Client: The target is a DUF2622 domain-containing protein from Xenorhabdus: MASYLIRVELYGTGSDGYEKLHKRMTANQFSQSIRFPNGKWHRLPSGTYIGSSSMESIELAEKIRSMATPFSNKDPSIFVCTYSNWSASLYPEKQHTESGSGE

The starting antibody Fv, with heavy (HC) and light (LC) chains each numbered sequentially, is: VH: QVQLQQSGSELVRPGASVKLSCKASGYTFTNYSIHWVKQRPGQGLEWIGTILLKPLQIYYDEKFKNKATLTVDTSSSTAFMQLSSLTSEDSAVYFCTREYDEDDDVVEFAYWGQGTLVTVSA VL: QAVVTQESALTTSPGETVTLTCRSSTGAVTTSNYPNWVQEKPDHFFTGLIGDTSYRMPGVPARFSGSLIGHKAALTITGAQTEDESVYFCALSIGLTIVFGGGTKLTVL

A model of the two together, with the target as the first chain:
Amino acid sequence: MASYLIRVELYGTGSDGYEKLHKRMTANQFSQSIRFPNGKWHRLPSGTYIGSSSMESIELAEKIRSMATPFSNKDPSIFVCTYSNWSASLYPEKQHTESGSGE
Amino acid sequence: QVQLQQSGSELVRPGASVKLSCKASGYTFTNYSIHWVKQRPGQGLEWIGTILLKPLQIYYDEKFKNKATLTVDTSSSTAFMQLSSLTSEDSAVYFCTREYDEDDDVVEFAYWGQGTLVTVSA
Amino acid sequence: QAVVTQESALTTSPGETVTLTCRSSTGAVTTSNYPNWVQEKPDHFFTGLIGDTSYRMPGVPARFSGSLIGHKAALTITGAQTEDESVYFCALSIGLTIVFGGGTKLTVL
């Protein structure tokens, strides 16, 4: 069981394609967000996911490619790596105000 | 009522390792994160690291990354911290502390254990 | 490495208002640092008081309030009591770390 970072780039699609990819990734236990030490969830960059898997990276990359292909007009770009040490500057999932409007 | 019962004082030699325990009661152990904190006499508090259980994620302050190892045993509702390669700089009181609320936690260091004194003697 | 700085000691009198501050070496303290305040009473008796800048733990007296003042986190005790004599620590989330201040010893005479 290893911790994986997965980056997917789709081609020739709008936000609808990424939204469908996100739902499929979530259904397979891959998250668009990571918890910081204060327990709060922070959003990863677009097309970026994390999760645990017992698959080798080669097998996982093929699985992700199969999942992403229907949402891309040409072969999607897939990058999969294990991670253990990382740093980030990310926006939290929830804002300190109720409204998320672009004020 | 939330309780964090820490293990008793440790007197150890330089170069040894010690494993400190923090037994939780009065709540569902797997729903909450646990922080570990160091206090040396006459000095403030130092955050050592955090173990999140939902999902499992472990963070260390850089200066403790090669010193401390955080683990849990969910069957006994116990958090552990192992300190390795002990030196006199590791002589301190060590605390486990829990966040207030399992969701959208607003107080990170709400409940505290009584502390465990570790003394590293030459 | 980030350093979080507090007054080392403050003295006040019963009934007075006192404000403790918490400054970061990395810049202005904001709500994105999720300031926390912790009280230490004798013999290593720690309790959480305030988190997320201003959220007061249930059971903490209403005279304790948290805020941001002048680019710092602040703990204000309005109408200090003799039992408020303690050491108070702040903690800030800075990147992927949590950094405690050195603590403020509050004396109430």
């Amino acid at each position: 069981m290893a911790s994986y970072l997965i980056r997917v780039e789709l081609y020739g699609t709008g936000s609808d394609g990424y939204e469908k990819l996100h739902k499929r990734m979530t259904a397979n236990q891959f998250s668009q967000s990571i918890r910081f030490p204060n327990g709060k969830w922070h959003r990863l960059p677009s097309g970026t996911y994390i999760g645990s898997s017992s698959m080798e990276s080669i097998e996982l990359a093929e699985k992700i490619r199969s999942m992403a292909t229907p949402f891309s007009n040409k072969d999607p770009s897939i990058f999969v790596c294990t991670y253990s040490n990382w740093s980030a500057s990310l926006y939290p999932e929830k804002q300190h105000t109720e409204s998320g409007s672009g004020e | 009522q939330v309780q964090l019962q820490q293990s008793g004082s440790e007197l150890v030699r330089p170069g040894a390792s010690v494993k400190l325990s923090c037994k939780a009661s009065g709540y569902t152990f797997t729903n909450y994160s646990i922080h570990w904190v160091k206090q040396r006499p006459g000095q403030g508090l130092e955050w050592i690291g955090t173990i999140l259980l939902k999902p499992l994620q472990i963070y260390y302050d850089e200066k403790f990354k090669n010193k401390a190892t955080l683990t849990v045993d969910t069957s006994s509702s116990t958090a552990f911290m192992q300190l390795s390669s002990l030196t006199s700089e590791d002589s301190a009181v060590y605390f486990c502390t829990r966040e207030y609320d399992e969701d959208d936690d607003v107080v990170e260091f709400a409940y505290w254990g009584q502390g465990t004194l570790v003394t590293v003697s030459a | 490495q980030a350093v979080v700085t507090q007054e080392s000691a403050l003295t006040t009198s019963p009934g007075e208002t006192v404000t403790l501050t918490c400054r970061s070496s990395t810049g202005a303290v904001t709500t994105s640092n999720y300031p926390n305040w912790v009280q230490e009473k004798p013999d290593h008796f720690f309790t959480g008081l305030i988190g997320d800048t201003s959220y007061r733990m249930p059971g903490v007296p209403a005279r304790f309030s948290g805020s941001l003042i002048g680019h710092k986190a602040a703990l204000t005790i309005t109408g200090a009591q003799t039992e408020d004599e303690s050491v108070y620590f702040c903690a800030l989330s800075i990147g992927l770390t949590i950094v405690f201040g050195g603590g403020t010893k509050l004396t109430v005479l």

Consultant: All structures and binding effects here come from computation, not measurement.

Client: What does HC P55D + HC D104E + LC L96Q do?

Consultant: The modelled interaction gets weaker. Originally, HC Pro55 rests on target Trp41, HC Asp104 forms a salt bridge with target Lys94, and LC Leu96 lies against target Phe36, Pro37, Trp86 and Ser87. The candidate has no reliable pose, so its contacts are unknown, and no single mutation can be blamed.

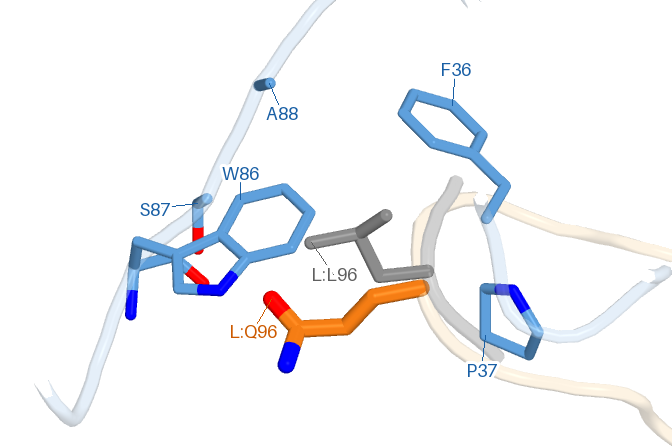
LC L96Q overlaid on the earlier pose near target Phe36, Pro37 and Trp86, with the old side chain gray, the new orange and target residues blue. Each close-up shows one of several predicted models, with close polar atoms joined by dashes; only those that persist from model to model count as bonds in the text.

Client: And LC T31V + LC Y34V + LC L96F?

Consultant: A predicted loss, again without a dependable pose. LC Thr31 has no stable target contact, but LC Tyr34 leans on target Lys40 and His96. Removing that ring or enlarging LC Leu96 could each hurt.

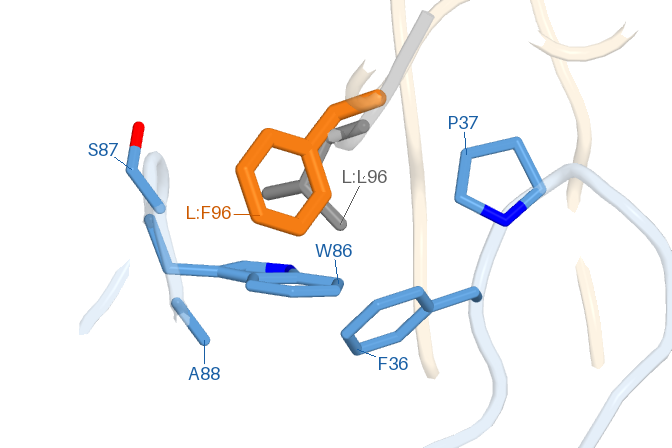
LC L96F beside target Phe36, Pro37 and Trp86.

Client: What about HC P55G?

Consultant: It is a poorer predicted binder, with uncertain placement. Glycine probably gives up both proline's contact with target Trp41 and its stiffening of CDR-H2.

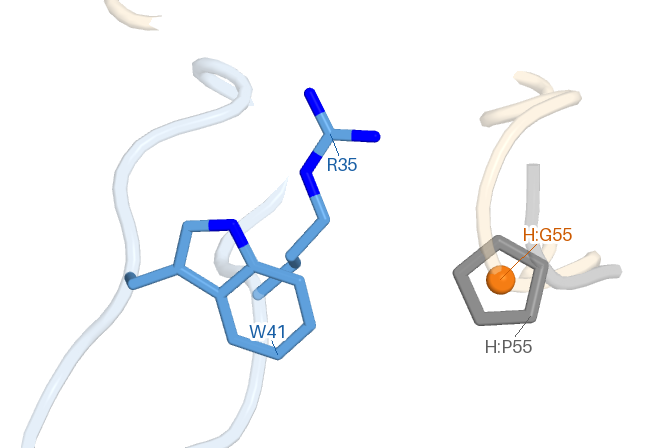
HC P55G with target Arg35 and Trp41.

Client: LC L96F by itself?

Consultant: The modelled interaction weakens. No trustworthy pose emerges, but phenylalanine's rigid ring may not fit where leucine meets target Phe36, Pro37 and Trp86. Being hydrophobic is apparently not enough.

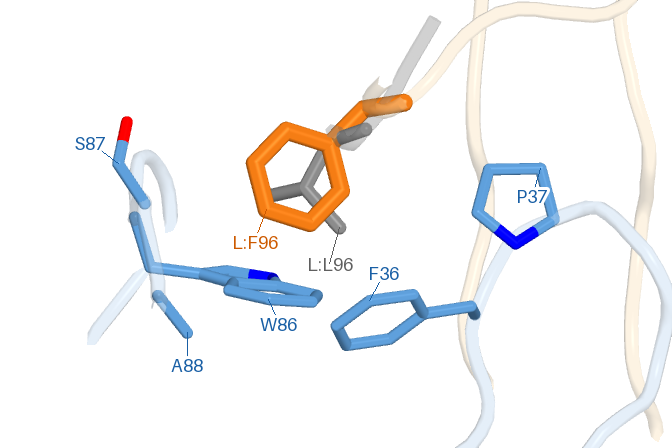
LC L96F near target Phe36, Trp86 and Ser87.

Client: How does HC T50R + HC D104E + LC L96I fare?

Consultant: It brings a large predicted loss and no settled pose. HC Thr50 only grazes target Pro37, and a long, charged arginine could crowd that spot. The other mutations alter a salt-bridging residue and the shape of LC Leu96, so the cause stays open.

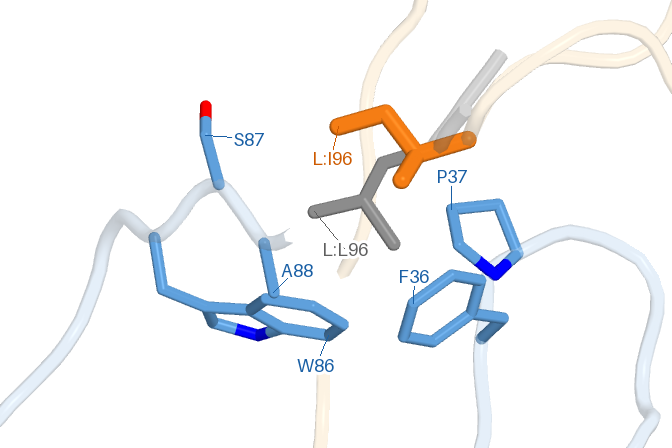
LC L96I with target Phe36, Pro37 and Trp86.

Client: And HC D105K?

Consultant: Predicted binding weakens. HC Asp105, in CDR-H3, makes a backbone hydrogen bond to target Lys40. A positive charge near that lysine may be unwelcome, though there is no reliable pose to check.

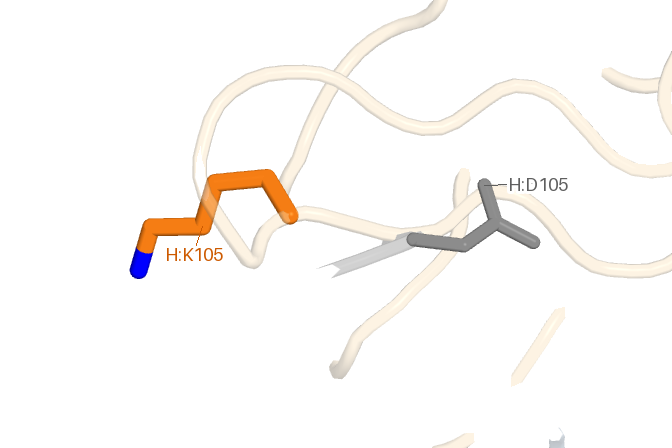
HC D105K overlaid on the earlier pose, with no target residue near enough to draw.

Client: What happens with LC I98N?

Consultant: This is a poorer predicted binder whose pose is unresolved. LC Ile98 sits against target Pro37, and a polar amide is probably a worse partner for that nonpolar ring.

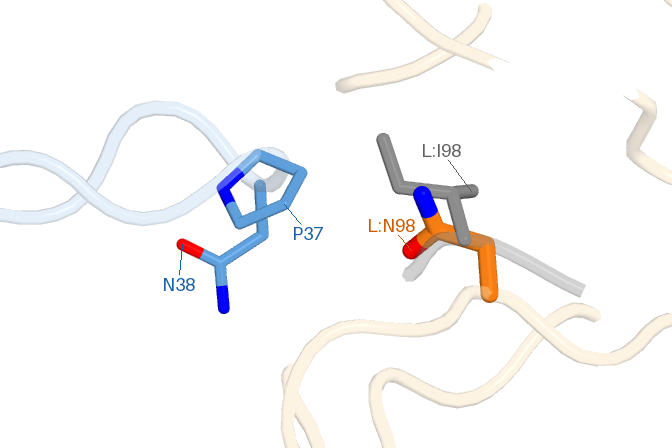
LC I98N beside target Pro37 and Asn38.

Client: HC L52A?

Consultant: The modelled interaction gets much weaker. HC Leu52 lies against target Arg35, and alanine is probably too short to supply that packing, although the candidate cannot be placed with confidence.

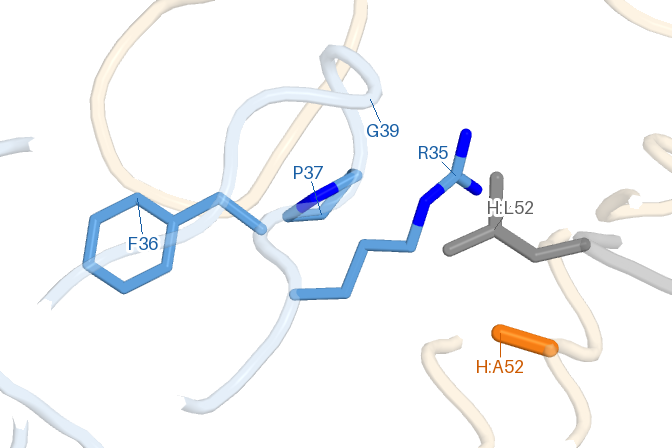
HC L52A near target Arg35, Phe36 and Pro37.

Client: What about HC Q57F + LC S32G?

Consultant: That is a predicted loss. HC Gln57 skims target Ile34, Arg35 and Ile50, while LC Ser32 has no lasting contact. Without a credible pose, an ill-fitting ring cannot be distinguished from a loosened CDR-L1.

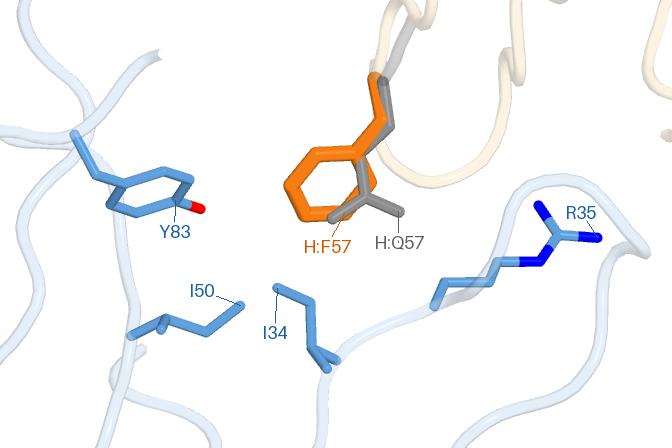
HC Q57F with target Ile34, Arg35, Ile50 and Tyr83.

Client: And LC Y34I?

Consultant: A far poorer predicted binder, with no dependable pose. Branched isoleucine presumably cannot replace the broad, hydroxyl-bearing ring that tyrosine lays against target Lys40 and His96.

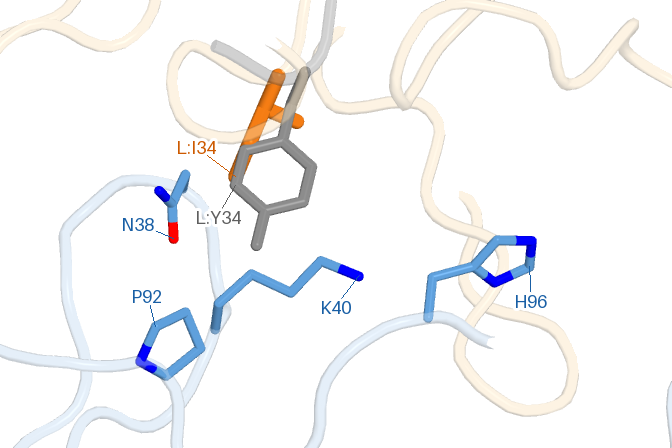
LC Y34I near target Asn38, Lys40 and His96.

Client: How about HC T50V?

Consultant: The modelled interaction gets stronger, making this the current lead. Swapping threonine's hydroxyl for a methyl turns a glancing touch on target Pro37 into real packing, which plausibly helps in this setting.

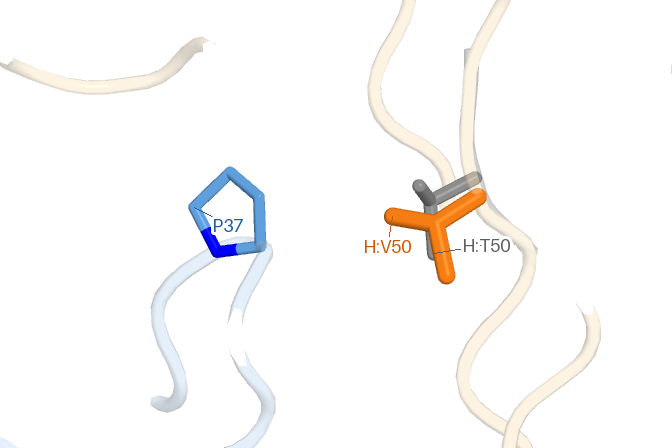
HC T50V beside target Pro37.

Client: On that background, HC L52I + HC Q57L + HC E108Y?

Consultant: A predicted gain, and all three are carried forward. HC Ile52 keeps the contact with target Arg35, and HC Tyr108 the one with target Asn38. Where glutamine made only faint contact, HC Leu57 settles against a largely hydrophobic patch of target Ile34, Ile50, Tyr83 and Trp86.

The pose also shifts. Target Arg35 gains salt bridges from HC Glu99 and Asp101 and a hydrogen bond from HC Ser33, but loses its backbone hydrogen bond with HC Lys54. LC Asp52 releases target His96, and LC Leu96 leaves target Pro37. No mutation can claim the credit alone.

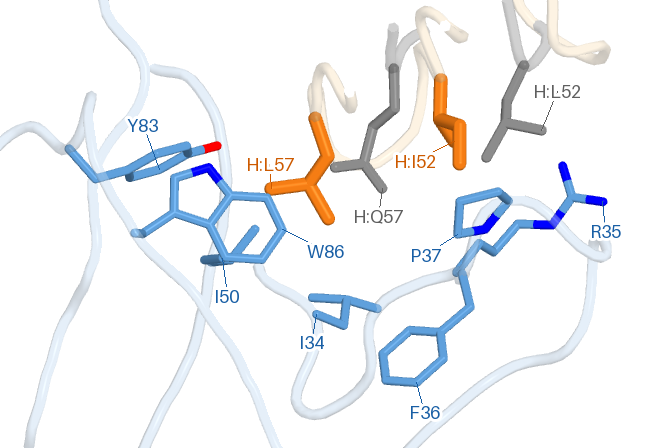
HC Q57L + HC L52I with target Ile34, Arg35, Ile50, Tyr83 and Trp86.

Client: What does HC L56Y + HC L57N do?

Consultant: Predicted binding is about unchanged, so the current lead stays. HC Tyr56 merely brushes target Tyr83, losing leucine's backbone hydrogen bond to it, and HC Tyr59 loses its bond to the target Arg35 backbone. HC Asn57 gives up most of the hydrophobic patch but hydrogen-bonds to target Trp86, which also picks up contacts from HC Ile58 and LC Leu96. The exchanges seem to cancel.

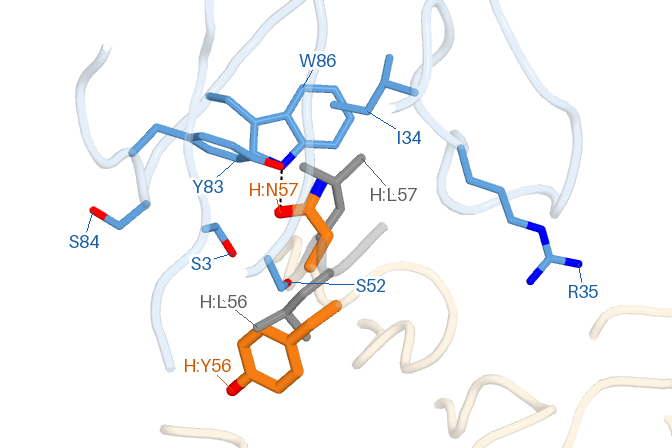
HC L57N + HC L56Y near target Ser3, Tyr83 and Trp86.

Client: And LC Y34F?

Consultant: The modelled interaction gets weaker. The ring still meets target Asn38 and Lys40, but LC Ser93 loses its hydrogen bond and packing with target Asn38. The tyrosine hydroxyl may help organize this polar corner.

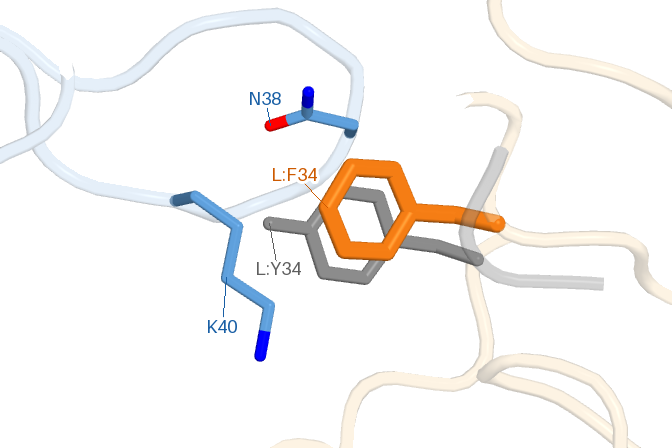
LC Y34F with target Asn38 and Lys40.

Client: HC H35N?

Consultant: There is no clear predicted change, and it is not kept. Histidine's faint touch on target Pro37 disappears, as do the hydrogen bonds from HC Ser33 to target Arg35 and LC Ser93 to target Asn38. The contacts don't explain the tie, which suggests neither bond is decisive.

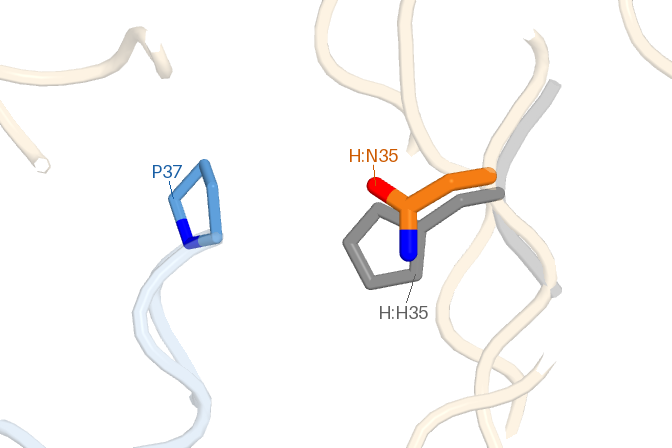
HC H35N near target Pro37.

Client: What about HC S33L?

Consultant: It is a better predicted binder and becomes the current lead. This CDR-H1 position trades serine's hydrogen bond to target Arg35 for light contact with target Arg35, Pro37 and Gly39. Extra nonpolar cover may help, but such slight contacts hardly explain the result.

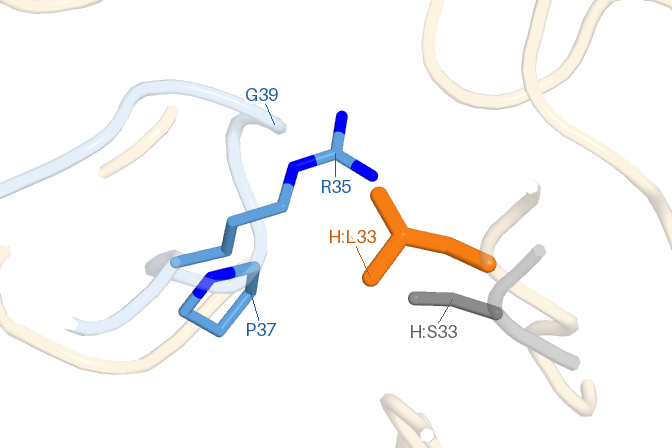
HC S33L with target Arg35, Pro37 and Gly39.

Client: And HC V50T + HC D105Q?

Consultant: The modelled interaction strengthens, and both are kept. The restored HC Thr50 now rests on target Pro37 as valine did, so valine's earlier advantage may depend on context. HC position 105 has no stable contact before or after. Elsewhere, HC His35 meets target Pro37, HC Leu56 gains a backbone hydrogen bond to target Ser3, and HC Pro55 moves from target Ser31 and Trp41 to Gly51. Either mutation could be responsible.

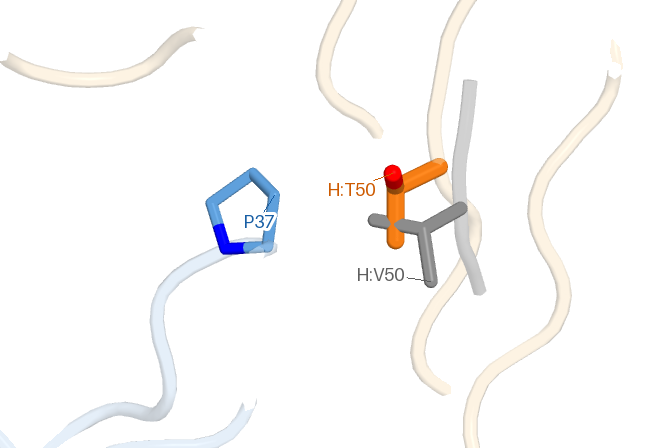
HC V50T beside target Pro37.

Client: How does LC Y34F + LC S93L fare?

Consultant: It gives a large predicted loss. LC Leu93 touches target Phe36, Pro37 and Asn38 but cannot make serine's hydrogen bond to Asn38, and LC Phe34 leaves Asn38, lying against target Lys40 and Pro92. The pose shifts, adding some packing but breaking the salt bridge from HC Asp101 to target Arg35, along with the contacts of HC His35 on target Pro37 and HC Val106 on target Gly39. Removing both hydroxyls while adding bulk may unseat the binder.

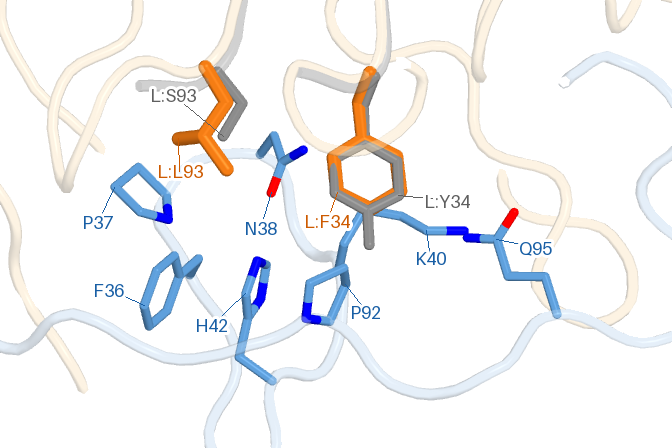
LC Y34F + LC S93L, with the old binder overlaid on the new pose, near target Pro37, Asn38, Lys40 and Pro92.

Client: Which design is best overall?

Consultant: The candidate from HC V50T + HC D105Q is a far better predicted binder than the start, with a confidently modelled interface. Its net mutations, all in the HC, are S33L + L52I + Q57L + D105Q + E108Y: VH: QVQLQQSGSELVRPGASVKLSCKASGYTFTNYLIHWVKQRPGQGLEWIGTIILKPLLIYYDEKFKNKATLTVDTSSSTAFMQLSSLTSEDSAVYFCTREYDEDDQVVYFAYWGQGTLVTVSA VL: QAVVTQESALTTSPGETVTLTCRSSTGAVTTSNYPNWVQEKPDHFFTGLIGDTSYRMPGVPARFSGSLIGHKAALTITGAQTEDESVYFCALSIGLTIVFGGGTKLTVL

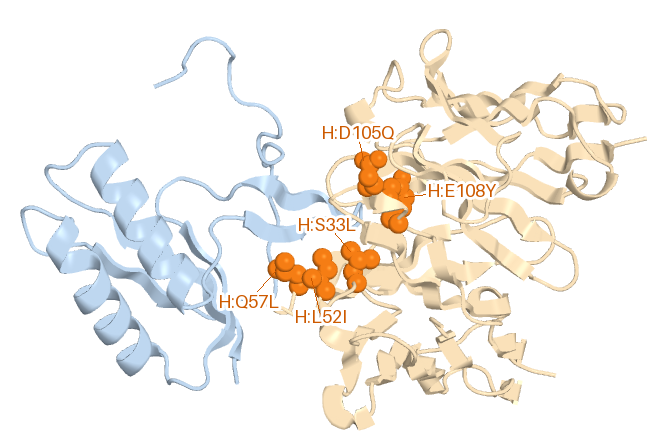
The final complex, with the target pale blue, the binder pale orange and side chains that differ from the start as orange spheres.

Client: So what does this target want from a binder?

Consultant: The predictions favor a close, largely nonpolar cradle for target Pro37, built from HC Leu33, His35, Trp47, Thr50 and Tyr59 and LC Ile98. For target Arg35, they favor a leucine-sized side chain at HC 52 and acids at HC 99 and 101. HC Leu57 covers target Ile34, Ile50, Tyr83 and Trp86, though asparagine is tolerated there alongside HC Tyr56, and LC Leu96 fits against target Phe36 and Ser87.

Around target Asn38 and Lys40, the preferred mix is aromatic and polar: LC Tyr34, LC Ser93 and HC Tyr108, with HC Asp104 and LC Asp52 pairing with the lysine.

The predictions argue against shrinking HC 52, replacing LC Tyr34 even with phenylalanine, and placing glycine at HC 55, lysine at HC 105, phenylalanine at LC 96 or asparagine at LC 98.